# A two-helix minibinder on a 14-3-3 domain-containing protein

The target is a 14-3-3 domain-containing protein, and the sequence below may be one domain of it. Proteins of the 14-3-3 family are best known for recognising phosphorylated partners.

Target sequence: MKGDYHRYLAEFQHTDDRKKSSNDALEAYKSAQTIASQELPPTHPIRLGLALNFSVFYYEIMSSPDRACHLAKQAFDDAIAELDTLSEESYKDSTLIMQLLRDNLTLWTSDQDENPSGTGEDPQVEDL

The binder is a 63-residue minibinder with two helices, both rich in lysine, joined by an acidic loop.

Starting binder sequence: QKKKKKRKKIYSKNAKVFVKLFSQLKKFKKGDDHDDDEIKKVEKKITKITKDFVEFQKKAIKQ

The two are predicted to dock like this:
């Protein structure tokens, strides 16, 4: 898999196509979110799975931790408000995904609030 | 830094697959073509992608 790194570098350097591809993915996620909200209850594992994937996309790809946290919190809170819509057939999947939304939210909120102390031995920020 | 770039590529690829599966699911549910087997196949794929992503995320957090 050594060729993947060189291909990634070429794509990263200078193509508006890479920036457009990320925007295409964002629009696709927004469209899927609209469809899931219209068609599925907030406790449905497919709707929750989309929220998990979309929030991670915000965090890791778009470098937008505020939007990632907001989306994860909103999906979790919406599901909590309608827990009585959980089906016996899918509740294990739904609660697993809800827990992961919560876990990510906790991790991402801790990262935002953590300001490295001036210990002086911390590596450069770019390693993160 | 190489680890972060590899994660970004995996997340981007996962997003495209996931959105495609949601589009298929909507198509099957809206048509008169209520093939429960096809709907369940798409739902299983979405669930599998989600579970694989969960395992990937757990591993990334633990490191």
């Amino acid at each position: 898999m050594k060729g993947d790194y060189h291909r990634y570098l070429a794509e990263f350097q200078h193509t508006d196509d890479r920036k457009k591809s990320s925007n295409d993915a964002l629009e696709a996620y927004k469209s899927a979110q609209t469809i899931a909200s219209q068609e599925l209850p907030p406790t449905h594992p497919i709707r929750l799975g989309l929220a998990l994937n979309f929030s991670v996309f915000y965090y890791e790809i778009m470098s937008s931790p505020d939007r990632a946290c907001h989306l994860a919190k909103q999906a979790f809170d919406d599901a909590i408000a309608e827990l009585d819509t959980l089906s016996e057939e899918s509740y294990k999947d739904s609660t697993l995904i809800m827990q992961l939304l919560r876990d990510n939210l906790t991790l991402w909120t801790s990262d935002q609030d953590e300001n490295p102390s001036g210990t002086g031995e911390d590596p450069q920020v770019e390693d993160l | 830094q190489k680890k972060k770039k590899k994660r970004k590529k995996i997340y981007s690829k996962n997003a495209k697959v996931f959105v495609k599966l949601f589009s298929q699911l909507k198509k099957f549910k809206k048509g008169d073509d209520h093939d429960d087997d096809e709907i369940k196949k798409v739902e299983k794929k979405i669930t599998k992608i989600t579970k694989d992503f969960v395992e990937f995320q757990k591993k990334a957090i633990k490191q």

Every structure and every verdict on binding here is computed, and nothing has been measured. The model of the starting design does not settle on one placement against the target, so no starting contact can be described with confidence. Each step below is judged against the parent, the best design up to that point.

## Along helix 1

Step one is p.Asn14His, in helix 1 of the binder. The predicted effect of p.Asn14His on binding is neutral. The new His14 has only slight contact with Tyr29 and Asn53 of the target. With no settled placement for the parent, there is no earlier contact to compare, and so light a touch gives little reason to expect a change. The parent keeps Asn14.

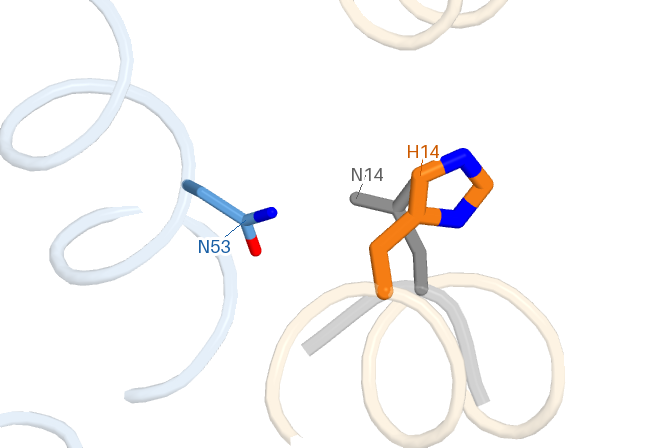
Close-up of p.Asn14His, with target residue Asn53 in blue, the old side chain in gray and the new one in orange. These views use one predicted model apiece and draw its polar contacts as dashes; only those that persist from model to model count as bonds in the text.

Step two is p.Phe22Leu, further along helix 1. The p.Phe22Leu variant of the binder gains predicted affinity. Leu22 now rests against target Ala32 and Ile35. A compact aliphatic side chain plausibly suits these aliphatic neighbours, although the parent offers no reliable contacts for Phe22 to set beside them. Leu22 enters the parent.

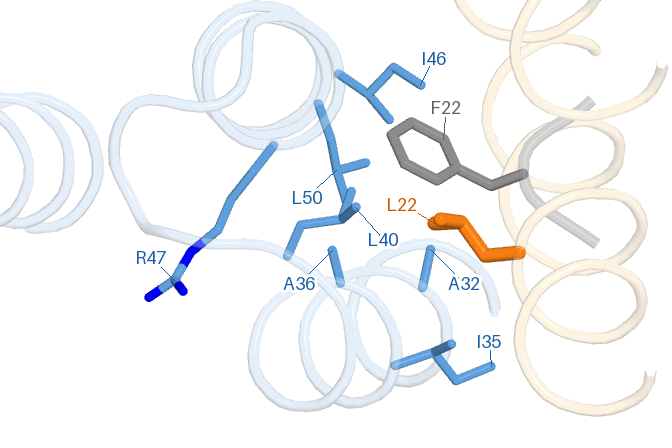
Close-up of p.Phe22Leu, with target residues Ala32, Ile35, Ala36, Leu40, Ile46, Arg47 and Leu50.

Step three joins two helix 1 substitutions, p.Phe18Tyr/p.Lys26Gln. Upon p.Phe18Tyr/p.Lys26Gln, the complex with the target is predicted to form more readily. Residue 18 lies against target Leu50 and Asn53 before and after; tyrosine keeps the aromatic ring and adds a polar hydroxyl, which may suit this mixed pair. Residue 26 stays against Ile35 and Glu39 and keeps its hydrogen bond to Gln38, while Gln26 adds one to Glu39. Elsewhere, binder Tyr11 gains a hydrogen bond to Glu60, and Val19 loses its contact with Ala32. The two effects cannot be separated. Both substitutions are carried forward.

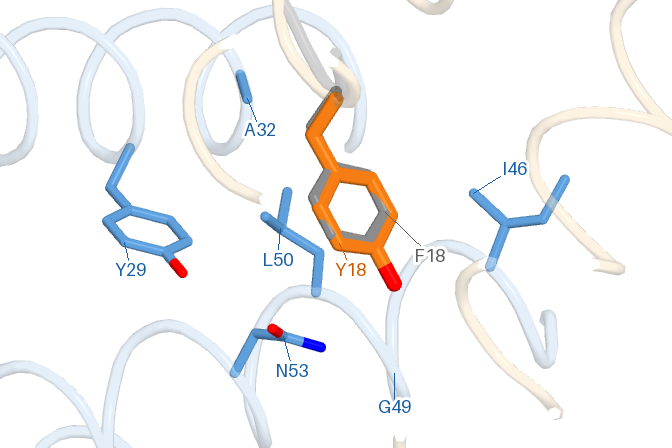
Close-up of p.Phe18Tyr, with target residues Tyr29, Ala32, Ile46, Gly49, Leu50 and Asn53.

## Helix 2, from target Ile46 to Leu100

Step four is p.Ile46Leu, in helix 2 of the binder. As a result of p.Ile46Leu, predicted affinity increases. Binder residue 46 faces the target's own Ile46 in both versions, so its direct contact does not explain the gain. Two helix 1 residues pick up neighbours: Val19 meets target Ala32, and Leu22 reaches Ala36. This wider hydrophobic cover may contribute. Leu46 joins the parent.

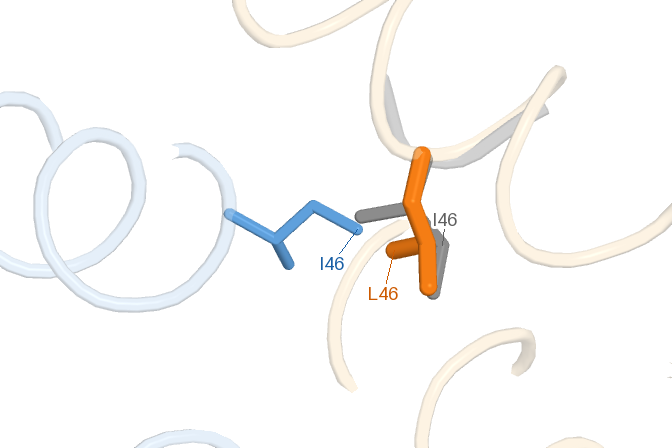
Close-up of p.Ile46Leu in the binder, with the target's own Ile46.

Step five pairs two helix 2 substitutions, p.Leu46Val/p.Val54Ala. The predicted effect of p.Leu46Val/p.Val54Ala on binding is strongly negative. Val46 still meets target Ile46. Val54 had covered target Leu96, Ile97 and Leu100, whereas Ala54 has only a trace of contact with Leu100. The smaller side chain probably leaves hydrophobic surface uncovered. Thr50 and Lys51 gain contacts with Gly49 and Asp93, but Tyr11 loses its hydrogen bond to Glu60, and Val19 and Leu22 lose Ala32 and Ala36. The shares of the two substitutions remain unknown, and the parent stands.

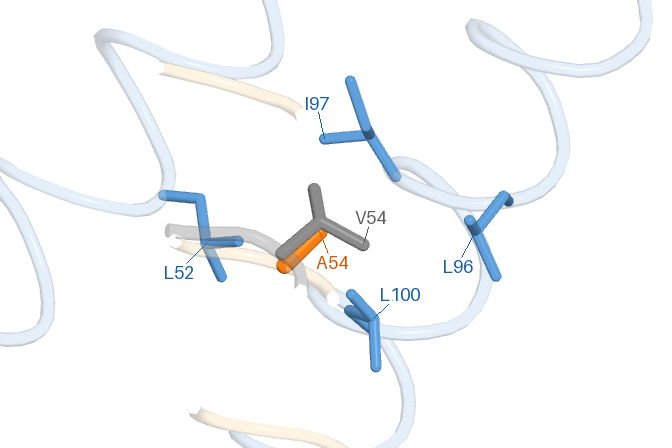
Close-up of p.Val54Ala, with target residues Leu52, Leu96, Ile97 and Leu100.

## The first half of helix 1 and the helix ends

Step six is p.Ala15Glu, in helix 1. The p.Ala15Glu variant of the binder loses predicted affinity. Ala15 sits against target Ala25 and Tyr29; Glu15 keeps both and adds Ala28. The larger side chain may disturb a close fit, since nearby Tyr11 loses its backbone hydrogen bond to Tyr29 and both its hydrogen bond and its packing at Glu60. The parent retains Ala15.

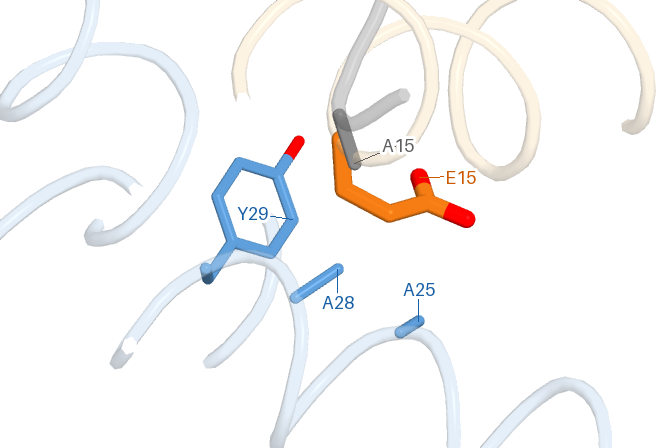
Close-up of p.Ala15Glu, with target residues Ala25, Ala28 and Tyr29.

Step seven combines p.Arg7Thr in helix 1 with p.Thr47Tyr in helix 2. Upon p.Arg7Thr/p.Thr47Tyr, the complex with the target is predicted to form less readily. Arg7 had paired its positive charge with target Glu60; neutral Thr7 cannot, and only grazes Ile61. Tyr47 gains contact with His44, Pro45 and Ile46, where Thr47 had met Ile46 only lightly. Tyr11 also loses its contacts with Glu60. The lost charge pairing may outweigh the new aromatic contact, but the pair is not separated. Neither substitution is kept.

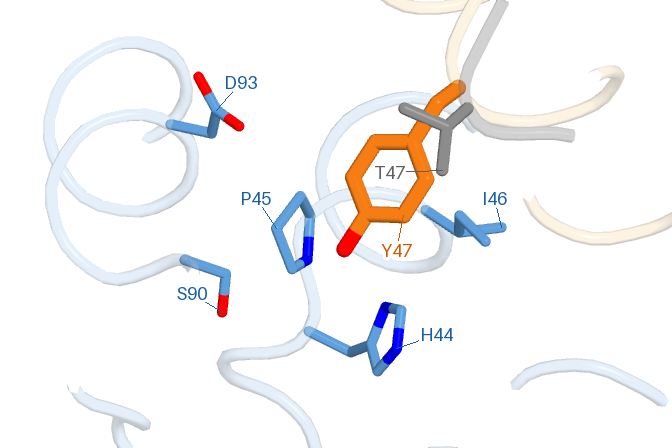
Close-up of p.Thr47Tyr, with target residues His44, Pro45, Ile46, Ser90 and Asp93.

Step eight places p.Ser12Leu and p.Lys29Arg towards opposite ends of helix 1. As a result of p.Ser12Leu/p.Lys29Arg, predicted affinity increases. Ser12 had slight contact with target Ala25; Leu12 lies against Ser21 and Phe57. Lys29 had brushed Glu39 and Leu40; Arg29 forms a salt bridge with Glu39 and a hydrogen bond to its backbone. Tyr11 gives up its contact with Phe57. Added hydrophobic cover and opposite charges both fit the gain, in unknown proportion. Both substitutions enter the parent.

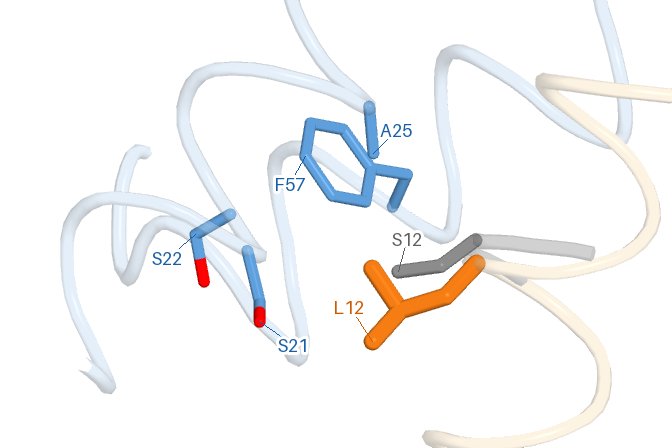
Close-up of p.Ser12Leu, with target residues Ser21, Ser22, Ala25 and Phe57.

## Hydrophobic contacts of both helices

Step nine pairs p.Leu22His in helix 1 with p.Val54Leu in helix 2. The predicted effect of p.Leu22His/p.Val54Leu on binding is strongly negative. In the parent, Leu22 covers target Ala32, Ile35 and Ala36, and Val54 covers Leu96, Ile97 and Leu100. The variant has no settled placement, so neither new side chain can be assigned contacts. Polar histidine seems a poor match for the aliphatic patch; nothing shows what Leu54 does by itself. The parent is unchanged.

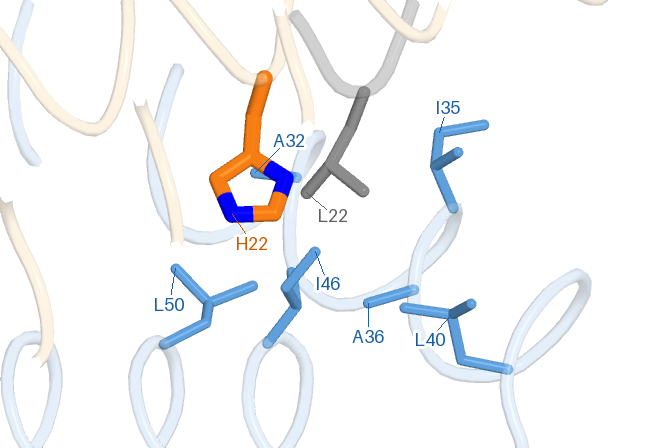
Close-up of p.Leu22His, with target residues Ala32, Ile35, Ala36, Leu40, Ile46 and Leu50.

Step ten changes two helix 1 residues, p.Tyr11Asn/p.Ala15Val. The p.Tyr11Asn/p.Ala15Val variant of the binder loses much of its predicted affinity. Tyr11 had lain across target Val56, Glu60 and Ile61, with hydrogen bonds to Tyr29 through its backbone and to Glu60. Asn11 keeps only a hydrogen bond to Tyr29, now from its side chain. Val15 exchanges Ala25 for Ala28 while staying on Tyr29, and Tyr18 loses its hydrogen bond to Asn53. Small, polar asparagine probably cannot replace tyrosine's broad cover, though Val15 may share the blame. Both changes are dropped.

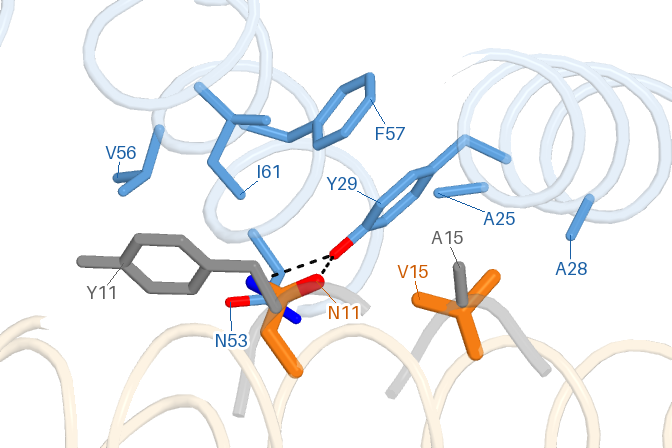
Close-up of p.Tyr11Asn/p.Ala15Val, with target residues Ala25, Ala28, Tyr29, Asn53, Val56, Phe57 and Ile61.

Step eleven joins p.Lys16Arg in helix 1 and p.Phe53Leu in helix 2. Upon p.Lys16Arg/p.Phe53Leu, the complex with the target is predicted to form far less readily. Residue 16 has the same faint contact with target Ala28 either way, and its charge is unchanged. Phe53 had covered Leu52, Asn53 and Val56; Leu53 keeps only Asn53. Losing the aromatic ring may therefore matter more, although neither change is tested alone. Tyr11 gains Asn53 but loses Ile61 and its contacts with Glu60. The parent holds.

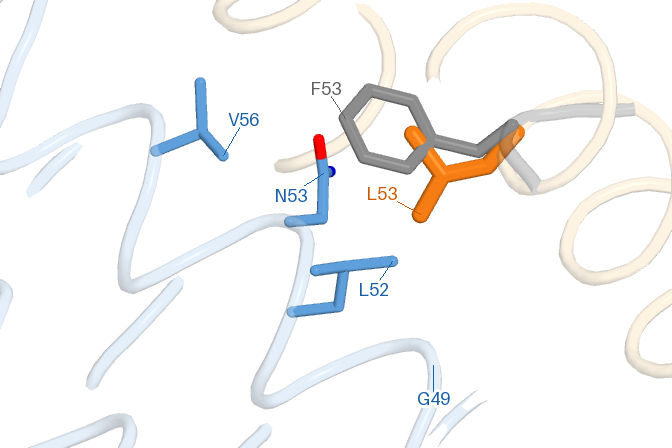
Close-up of p.Phe53Leu in the binder, with target residues Gly49, Leu52, Asn53 and Val56.

## Polar edges and the face of helix 1

Step twelve tests p.Lys8Arg/p.Gln26Met, both in helix 1. As a result of p.Lys8Arg/p.Gln26Met, predicted affinity holds. Arg8 stays on target Ile61 and adds hydrogen bonds to Ser22 and the backbone of Arg18, but it also sits near Arg18's like charge. Met26 keeps Ile35 and Glu39 while losing the hydrogen bonds to Gln38 and Glu39. These gains and losses may offset each other. The parent keeps Lys8 and Gln26.

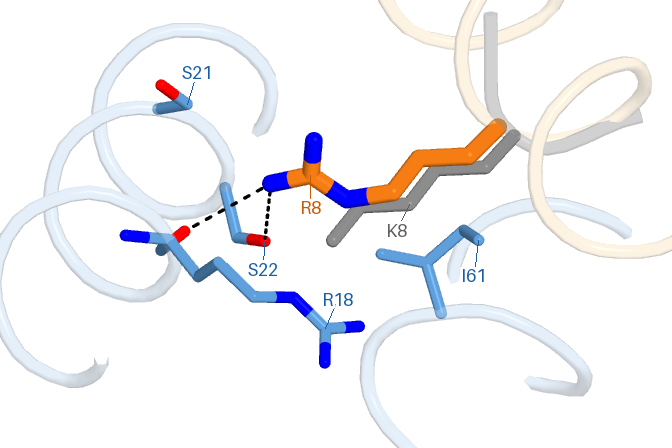
Close-up of p.Lys8Arg, with target residues Arg18, Ser21, Ser22 and Ile61.

Step thirteen returns to helix 2 with p.Leu46Ile/p.Val54Gln. The predicted effect of p.Leu46Ile/p.Val54Gln on binding is strongly negative. Ile46 still meets the target's Ile46. Gln54 touches Ile97 but leaves Leu96 and Leu100, and polar glutamine is a likely mismatch there. Leu12 gains Ala25, while Gln57 loses Leu52. Ile46 reverses the gain of step four, so both changes may contribute. Neither is adopted.

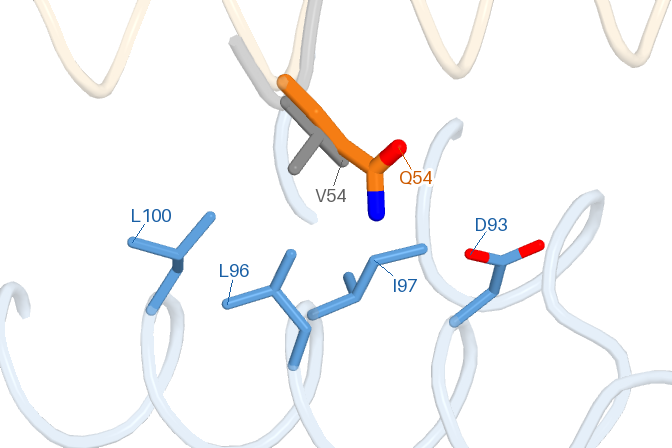
Close-up of p.Val54Gln, with target residues Asp93, Leu96, Ile97 and Leu100.

Step fourteen is p.Val19Tyr, in helix 1. The p.Val19Tyr variant of the binder keeps its predicted affinity. Val19 rests on target Ala28, Ser31 and Ala32; Tyr19 retains all three and reaches Ile35. The larger aromatic side chain is apparently accommodated, but its extra contact brings no predicted benefit. Val19 remains in the parent.

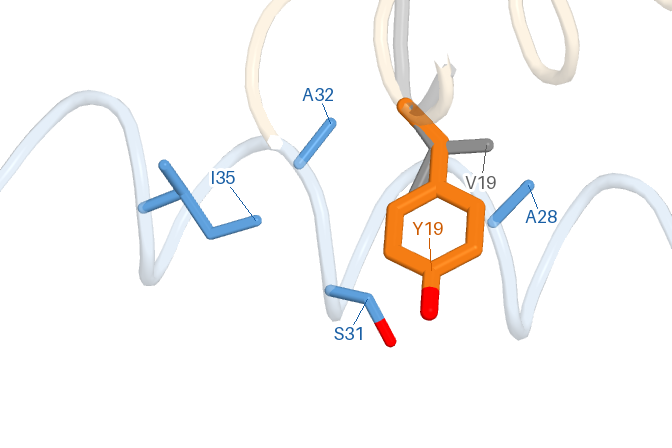
Close-up of p.Val19Tyr, with target residues Ala28, Ser31, Ala32 and Ile35.

## Around target Tyr29 and Asn53

Step fifteen combines p.Ala15Arg in helix 1 with p.Ile61Val near the end of helix 2. Upon p.Ala15Arg/p.Ile61Val, the complex with the target is predicted to form far less readily. Arg15 keeps target Ala25 and gains Ala28, but loses Tyr29. Ile61's faint contacts with Leu100, Asp103 and Asn104 shrink to Asn104 alone, and Val19 loses Ser31. Arginine's bulk is a plausible problem beside Ala25, though Val61 is not excluded. The parent is unaltered.

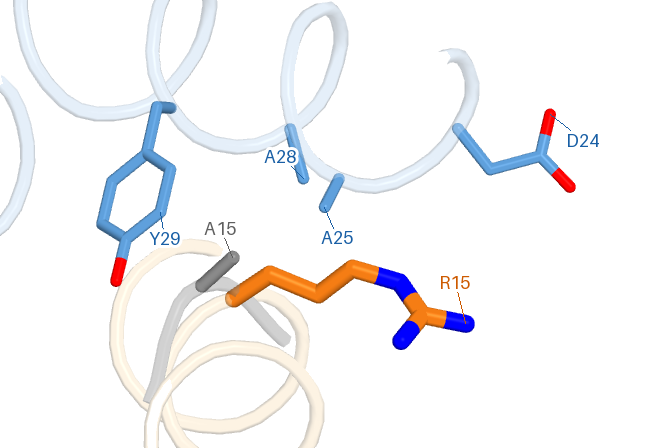
Close-up of p.Ala15Arg, with target residues Asp24, Ala25, Ala28 and Tyr29.

Step sixteen revisits helix 1 with p.Tyr11Met/p.Gln26Lys. As a result of p.Tyr11Met/p.Gln26Lys, predicted affinity holds. Met11 keeps the backbone hydrogen bond to target Tyr29 and the cover over Val56, Glu60 and Ile61, and adds Phe57, but loses the hydrogen bond to Glu60. Lys26 keeps its neighbours and Gln38, without the hydrogen bond to Glu39. Methionine's hydrophobic bulk may make up for the lost polar contact. The parent retains Tyr11 and Gln26.

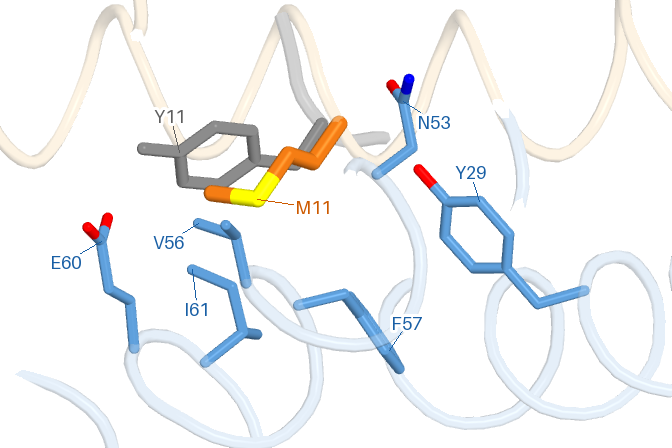
Close-up of p.Tyr11Met, with target residues Tyr29, Asn53, Val56, Phe57, Glu60 and Ile61.

Step seventeen pairs p.Asn14Leu/p.Val19His in helix 1. The predicted effect of p.Asn14Leu/p.Val19His on binding is negative. Asn14 had a hydrogen bond to target Asn53; Leu14's side chain cannot form one and merely lies against it. His19 keeps Val19's three neighbours. Tyr18 loses its hydrogen bond to Asn53, and Tyr11 its contacts with Glu60. Lost polar pairing may contribute, but the two changes remain entangled. Neither is kept.

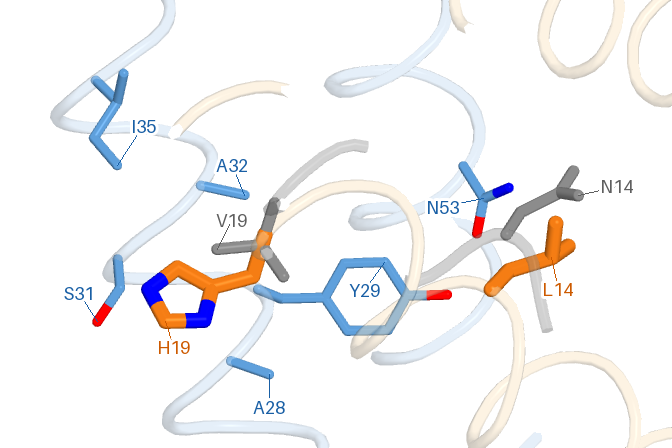
Close-up of p.Asn14Leu/p.Val19His, with target residues Ala28, Tyr29, Ser31, Ala32, Ile35 and Asn53.

Step eighteen repeats p.Asn14His, now in the improved parent. The p.Asn14His variant of the binder loses predicted affinity. His14 preserves the hydrogen bond to target Asn53, but Tyr18 loses its own, Tyr11 leaves Glu60, and Val19 leaves Ala28. Lys8, Leu12 and Tyr11 gain contacts with Ser22, Asp24 and Phe57. These mixed changes do not settle the cause; histidine's different size and shape may disturb its neighbours. Asn14 stays.

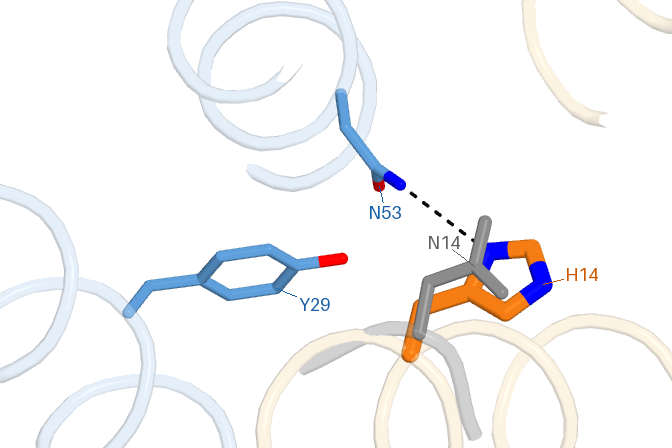
Close-up of p.Asn14His in the later parent, with target residues Tyr29 and Asn53.

## The final complex

The best design is the parent from step eight, carrying p.Ser12Leu/p.Phe18Tyr/p.Phe22Leu/p.Lys26Gln/p.Lys29Arg/p.Ile46Leu. It is predicted to bind far better than the starting design, and its modelled placement is confident.

Final binder sequence: QKKKKKRKKIYLKNAKVYVKLLSQLQKFRKGDDHDDDEIKKVEKKLTKITKDFVEFQKKAIKQ

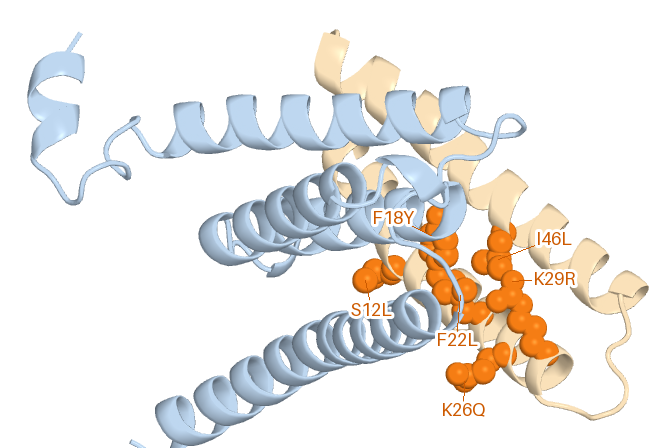
The whole final complex, with the target in pale blue, the binder in pale orange and the side chains that differ from the start as orange spheres.

## What this target wants from a binder

The predictions favor a hydrophobic core shared by both helices. In helix 1, Leu22 suits target Ala32, Ile35 and Ala36 better than phenylalanine does; histidine fared badly, but only in a pair. In helix 2, leucine is favored over isoleucine at position 46. Val54 and Phe53 appear worth keeping, although every test of them included another change.

Position 15 favors small alanine: glutamate alone was worse, and valine and arginine each accompanied large losses. Position 11 favors broad cover, from tyrosine or perhaps methionine, over small, polar asparagine. Position 19 accepts valine or tyrosine, while histidine remains unresolved.

Polar contacts frame this core. Asn14 is favored beside target Asn53 once the complex is well placed. Positive charge at positions 7 and 29 suits Glu60 and Glu39, though neither was isolated. Position 26 looks tolerant, and the arginine tried at position 8 brought no clear gain.

The predictions therefore favor avoiding bulk at position 15 and polar side chains facing the hydrophobic patches, and keeping doubt wherever substitutions were tested only together.